# Changing a minibinder against a Pseudomonas DUF6966 protein

The target was a DUF6966 domain-containing protein from the Pseudomonas syringae group: MDKKTEELISLLDELIAVLESDGEEHWSQWMRDARSQLANSDPSGIAKLRSAYGGMGSFNDLVLGQSYRDGVLCWKSGYGELNQRFYGLRDEVYRVLGDCCLC

The starting design was a 77-residue minibinder: MSELERIVEEIRELFAKGPGGSTRVYFAVLDKLVENGPSSLTPAEKEFLIFAYERNAKRYPDKAELFERLLREAMKQ

Predicted structure:
Amino acid sequence: MDKKTEELISLLDELIAVLESDGEEHWSQWMRDARSQLANSDPSGIAKLRSAYGGMGSFNDLVLGQSYRDGVLCWKSGYGELNQRFYGLRDEVYRVLGDCCLC
Amino acid sequence: MSELERIVEEIRELFAKGPGGSTRVYFAVLDKLVENGPSSLTPAEKEFLIFAYERNAKRYPDKAELFERLLREAMKQ
């Protein structure tokens, strides 16, 4: 496994932990699937990751720290710090993806 | 269909072309706005729509006017 793939897996582990700490199941499963593909040297993992960053409604539009109950949105305690860490990890994964040639 | 309904449907159509998965709360708030009017939105919901506008306008500058029109409707008293 090359060093870029190891770096991606390490970043994905941190990103998955942040997503799951907020109960975000859709994107956590997406990232777990991509991680599994990368761990098995499957180049589909790169494509899976890149497809998350495209278009409106994609991973780029995700906001964490929300609780939506009975038609009312509330912000969880600490949501600012949660999103700052999330945004940092999301951006770092995207940066590493930009130089990958595993397609 | 009201102007607000048309704005929200246009936004929904734009998001339907994408990969999805990140907009459930956004559209739940927008549906509340359409159904019950801007006075039905809590301060937290209005704050979220302001935050969403700032990000959407920055990331999708060719659609910024559409998101601005939505925000203006949401902030009416």

The site on the target ran from a glycine-rich loop around Met56, past Asn60 and Asp61, to a largely hydrophobic patch of Val63, Tyr68, Leu73 and Trp75. Target Asp22, Glu24, His26 and Trp27 lay alongside. All structures and outcomes here were computed rather than measured, so read every effect on binding as a prediction.

1. The first candidate carried E45R and N56Q, and the predicted verdict was a large loss. Binder Glu45, in helix 3, had rested against target Leu73 and hydrogen-bonded to its backbone, while binder Asn56 only grazed target Asp61. The candidate could not be placed reliably on the target. Arginine's side chain cannot accept a hydrogen bond as glutamate's does, which may have mattered, but the two changes were not separated.

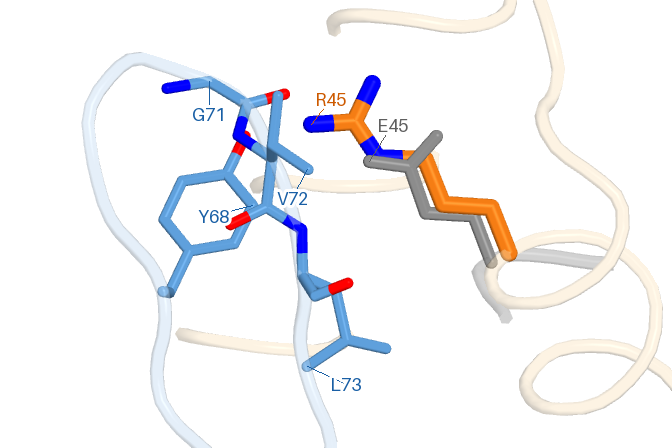
E45R is overlaid on the earlier pose near target Tyr68, Gly71 and Leu73, with the old side chain gray, the new one orange and target residues blue. Dashes in these pictures mark polar contacts in a single prediction; only those that persist from model to model count as bonds in the text.

2. F15Y with G21R was predicted to be strongly favorable for binding. Binder Gly21, in helix 2, had made a backbone hydrogen bond to target Trp27. Arg21 instead bonded to the backbones of target Asp22 and Gln66 and, through its own backbone, to Glu24. A long, positive side chain plausibly suited this acidic edge, despite target Lys76 nearby. Binder Ser22 gained a hold on target Val63, while binder Pro19 left the glycine-rich loop. In the binder's loop, Tyr15 lay against target Met56 and Gly57 as phenylalanine had. Both changes were carried forward.

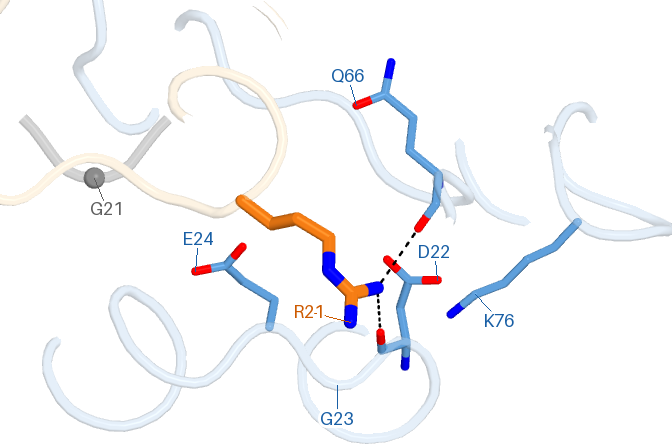
G21R is shown with the two designs superposed, near target Asp22, Glu24, Gln66 and Lys76.

3. The short version for F48Y with E54R, both in helix 3, was better predicted binding. Binder Tyr48 kept the old ring's contacts with target Gln66, Leu73 and Trp75 and added Val63. Tyrosine may have suited this mix of polar and nonpolar neighbors. Binder position 54 had no lasting target contact before or after, although an indirect contribution remained possible. Both changes joined the running best.

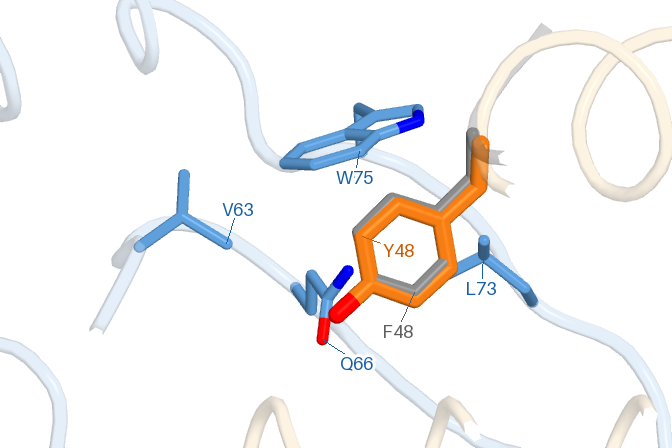
F48Y is shown with target Val63, Gln66, Leu73 and Trp75.

4. Adding L4A and G20S to the binder was expected to make binding weaker. Position 4, in helix 1, stayed off the interface, and loop residue 20 only brushed the target in either form. Binder Pro19 gained contact with target His26, but binder Gly18 lost its backbone hydrogen bond to that residue. Binder Tyr48 also left target Val63, and binder Tyr60 lost its bond to target Asp61. The loop may have needed glycine's flexibility. Neither change was kept.

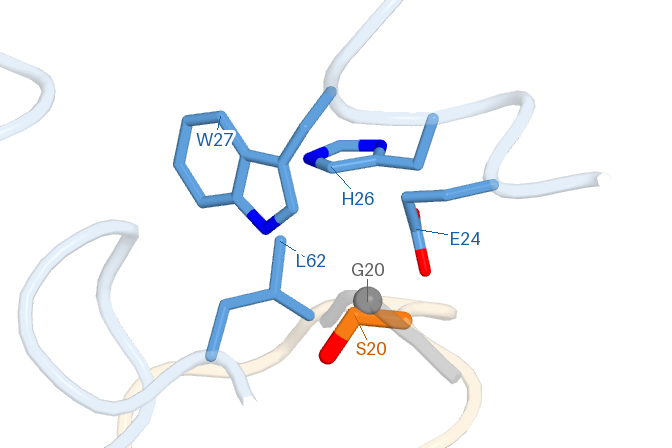
G20S is shown with target Glu24, His26, Trp27 and Leu62.

5. Carrying A52L and N56T, the modeled complex appeared about as stable as the running best. In binder helix 3, Leu52 found no steady partner, and Thr56 stayed as peripheral as asparagine had been. Binder Tyr48 traded its contact with target Val63 for a hydrogen bond to target Gln66. The running best stayed as it was.

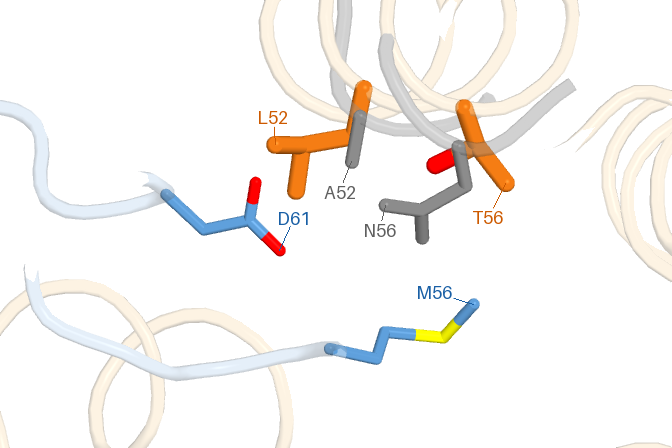
N56T and A52L are shown with target Met56 and Asp61.

6. The next candidate combined L4A, G20S and S39G, and the predicted verdict was a loss. Binder positions 4 and 39 had no steady target contact in either form. As in candidate 4, the bond from binder Gly18 to target His26 disappeared, and this time so did the one from binder Arg21 to target Glu24. Ser20 again seemed to disturb the binder's loop, though it was never tested apart from L4A.

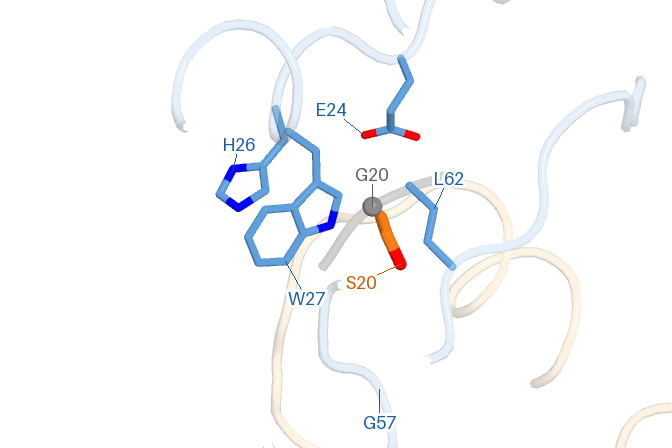
G20S is shown with target Glu24, His26, Trp27, Gly57 and Leu62.

7. S22K with Y48F was predicted to be strongly unfavorable for binding. Binder Ser22, in helix 2, had nestled against target Val63 and bonded to its backbone, while binder Tyr48 covered the hydrophobic patch. No dependable binding arrangement emerged. Because earlier designs had accommodated Phe48, the likelier cause was a long, charged lysine in serine's small space.

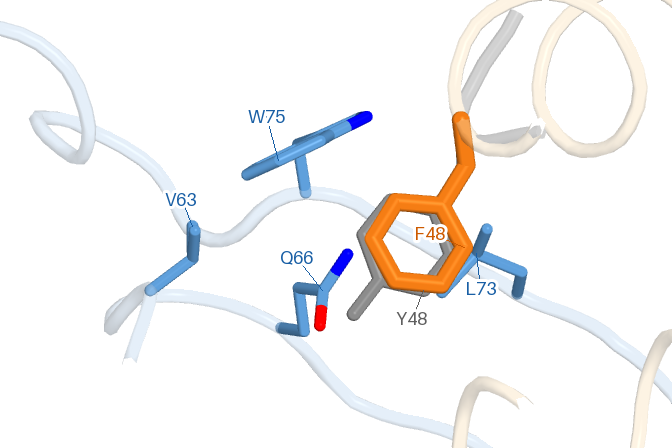
Y48F is shown with target Val63, Gln66, Leu73 and Trp75.

8. For A16I, A44V and K58A, the prediction in short was better binding. In the binder's loop, Ile16 kept alanine's backbone hydrogen bond with target Met56 and added packing against target Trp27, Gly55, Gly57 and Ser58. In helix 3, Val44 settled onto target Leu73, which alanine had hardly reached. Binder position 58 remained off the interface. The larger nonpolar side chains probably filled open space, though no single change could be credited. All three were carried forward.

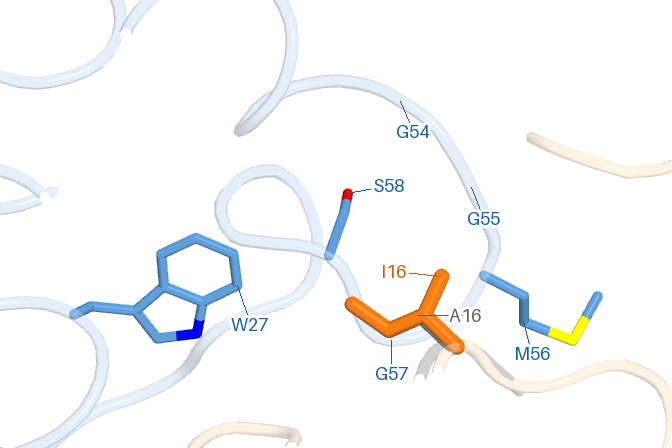
A16I is shown with target Trp27 and Gly54 through Ser58.

9. Adding R21F and E45G was expected to make binding much weaker. Binder Arg21 had supplied hydrogen bonds and, by now, a salt bridge to target Asp22, while binder Glu45 held the backbone of target Leu73. Neither new side chain could make such bonds, which may explain why the candidate had no trustworthy placement.

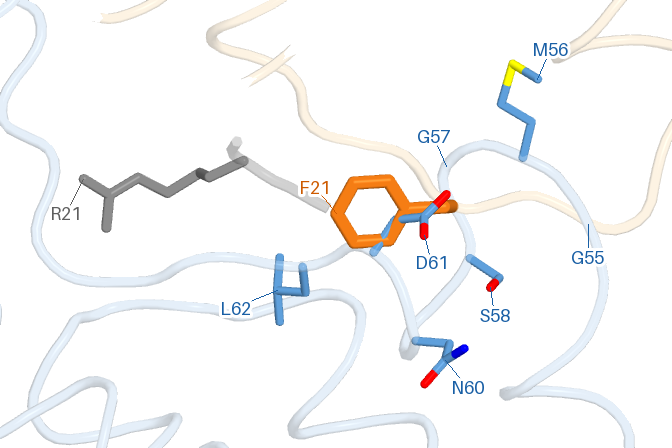
R21F is overlaid on the earlier pose, with target Met56, Gly57, Asn60 and Asp61 among the residues drawn.

10. With V29A and R55N, the modeled complex appeared far less stable than the running best. Binder Arg55, in helix 3, had lain along target Asp61 and bonded to its backbone. Asn55 still bonded to that residue but no longer packed against it. In helix 2, Ala29 gave up a light touch on target Tyr68. Binder Ala28 also left Tyr68, and binder Lys32 and Glu45 lost their bonds to target Gly71 and Leu73, suggesting that this whole flank had loosened.

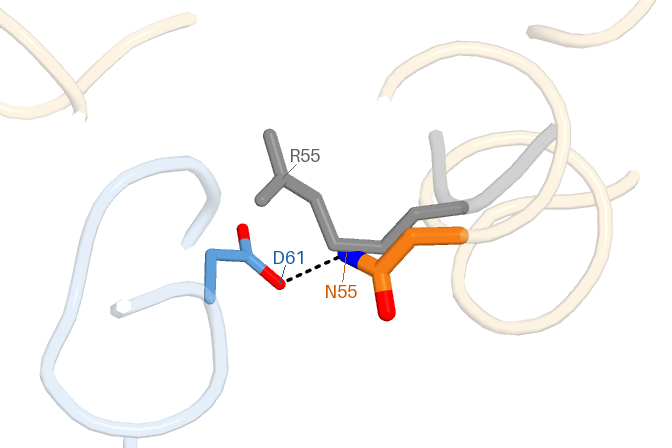
R55N is shown with target Asp61.

11. Y15F, G20V and F67V were assessed together, and the computed verdict was a large loss. Binder Tyr15 and Phe67, the latter in helix 4, had both pressed against target Met56. The new complex was too uncertain for its contacts to be read. Phe15 had made the same contacts as tyrosine in the starting design, so suspicion fell more on a stiffened loop at Val20 or reduced packing from Val67.

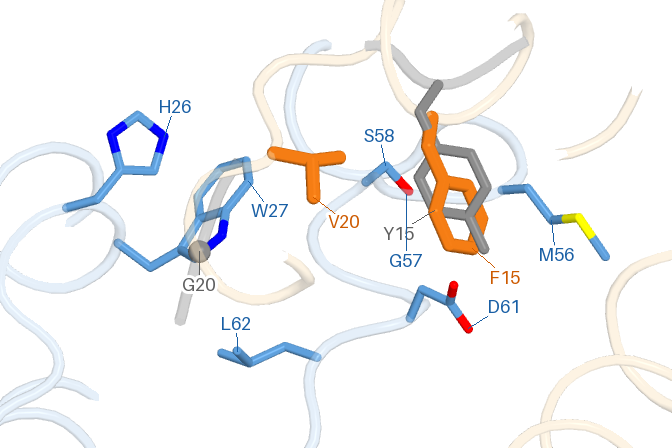
Y15F and G20V are shown with target His26, Trp27, Met56 and Gly57.

12. I16S with S22Y was computed to be unfavorable for binding. Binder Ser16 lost isoleucine's packing and its backbone bond, and only skimmed target Met56. Binder Tyr22 lay against target Leu62 and Val63 but lacked serine's hydrogen bond. The ring's added contact apparently did not repay those losses.

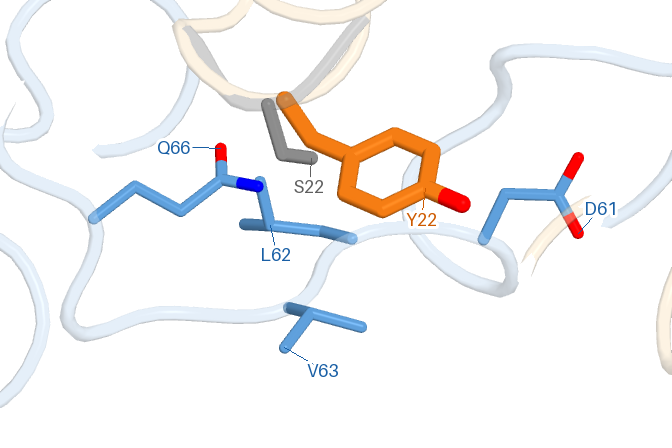
S22Y is shown with target Asp61, Leu62, Val63 and Gln66.

13. The short version for R21S with S22K was much worse predicted binding. Binder Ser21 lost arginine's polar network. Binder Lys22 took over the salt bridge to target Asp22 but gave up the bond to target Val63, and binder Ile16 came away from target Trp27. Moving the positive charge along by one residue seemed a poor substitute for the original hydrogen bonds.

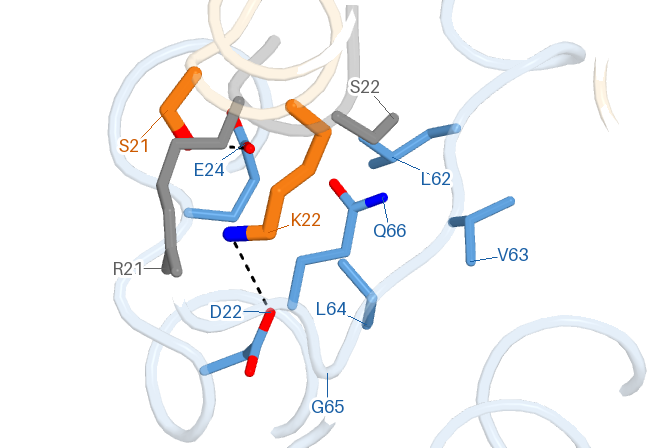
S22K and R21S are shown with target Asp22, Glu24, Leu62, Val63 and Gln66.

14. Introducing S22I and R59S was expected to weaken binding greatly. Binder Arg59, in helix 3, had bonded to the backbone of target Asn60 and formed a salt bridge with target Asp61. Serine offered neither that reach nor that charge, and binder Ile22 had no hydroxyl for target Val63. Either loss could have accounted for the lack of a convincing bound structure.

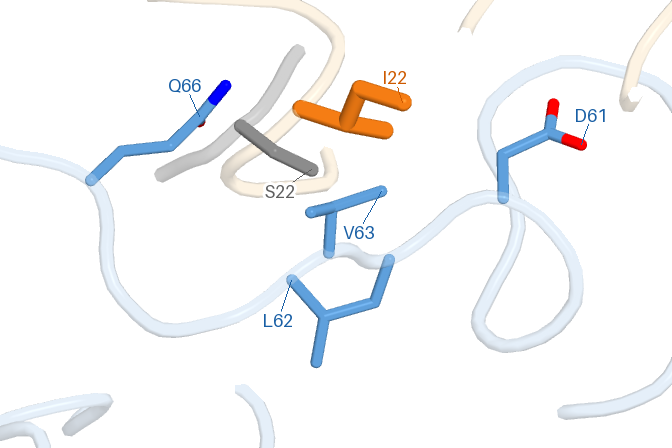
S22I is shown with target Asp61, Leu62, Val63 and Gln66.

15. Carrying V25A and E45L, the complex was predicted to be far less stable than the running best. Binder Val25, in helix 2, had fitted among target Gln66, Tyr68 and Leu73, where alanine probably left a gap. Binder Leu45 could not reproduce glutamate's hydrogen bond. As with the other candidates that replaced Glu45, the binder's position on the target was unresolved.

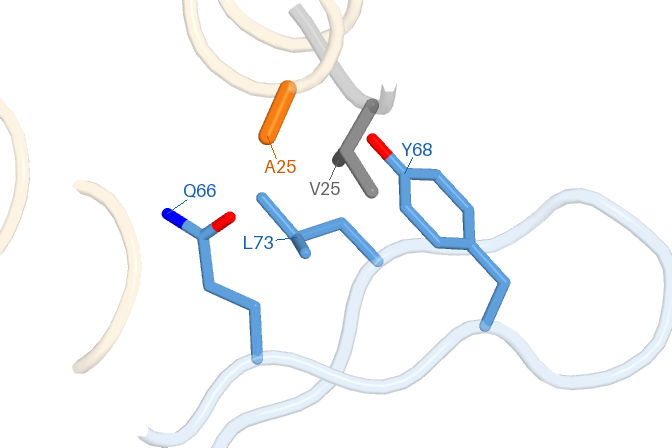
V25A is shown with target Gln66, Tyr68 and Leu73.

16. For I16L, R55I and Y60F, the predicted verdict was a large loss. Binder Leu16 made no lasting target contact, and binder Ile55 scarcely reached target Asp61. Binder Phe60, in a loop, still lay against target Met56 but lacked tyrosine's hydrogen bonds to target Gly55 and Asp61. Binder Gly18 and Arg21 also lost bonds, while binder Pro19 and Ser22 picked up target Ser58, suggesting a broader shift.

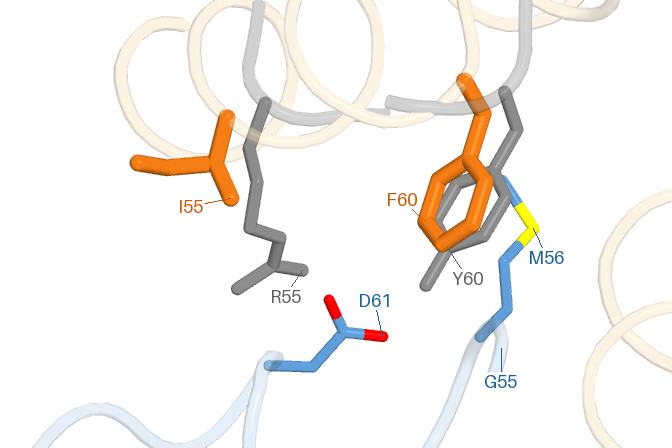
Y60F and R55I are shown with target Gly55, Met56 and Asp61.

The overall best was candidate 8, which carried F15Y, A16I, G21R, A44V, F48Y, E54R and K58A. It had a confidently modeled interface and was predicted to bind far better than the starting design.

Its sequence was: MSELERIVEEIRELYIKGPGRSTRVYFAVLDKLVENGPSSLTPVEKEYLIFAYRRNAARYPDKAELFERLLREAMKQ

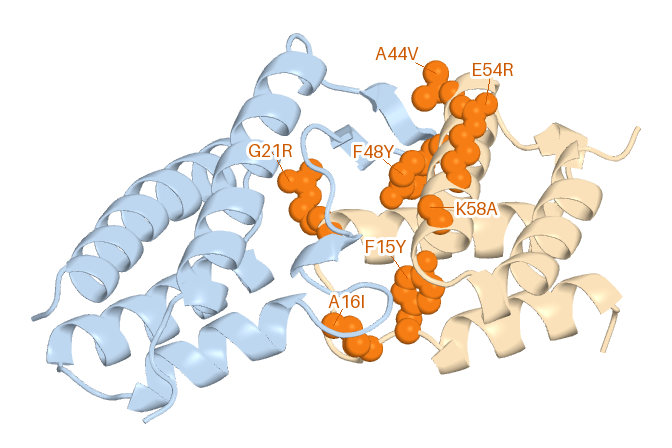
The final complex is shown with the target pale blue, the binder pale orange and the side chains that differ from the start as orange spheres.

Against this target, the predictions favored nonpolar cover in two places. Binder Leu14, Tyr15, Ile16, Tyr60 and Phe67 gathered around the target's Met56 loop, while binder Val25, Ala28, Val44, Tyr48 and Phe51 covered the patch from target Val63 to Trp75. They also favored polar side chains able to reach the target's backbone: arginine at binder position 21 by the acidic edge, a small serine at 22, glutamate at 45, and long arginines at 55 and 59 near target Asp61.

Candidates were predicted to fare worse when they enlarged binder Gly20 or Ser22, trimmed the nonpolar contacts, or removed those hydrogen-bonding groups. Because every candidate combined changes, these preferences remained inferences. The models favored keeping the polar network and the loop glycine while adding modest nonpolar bulk where a small residue already faced the target.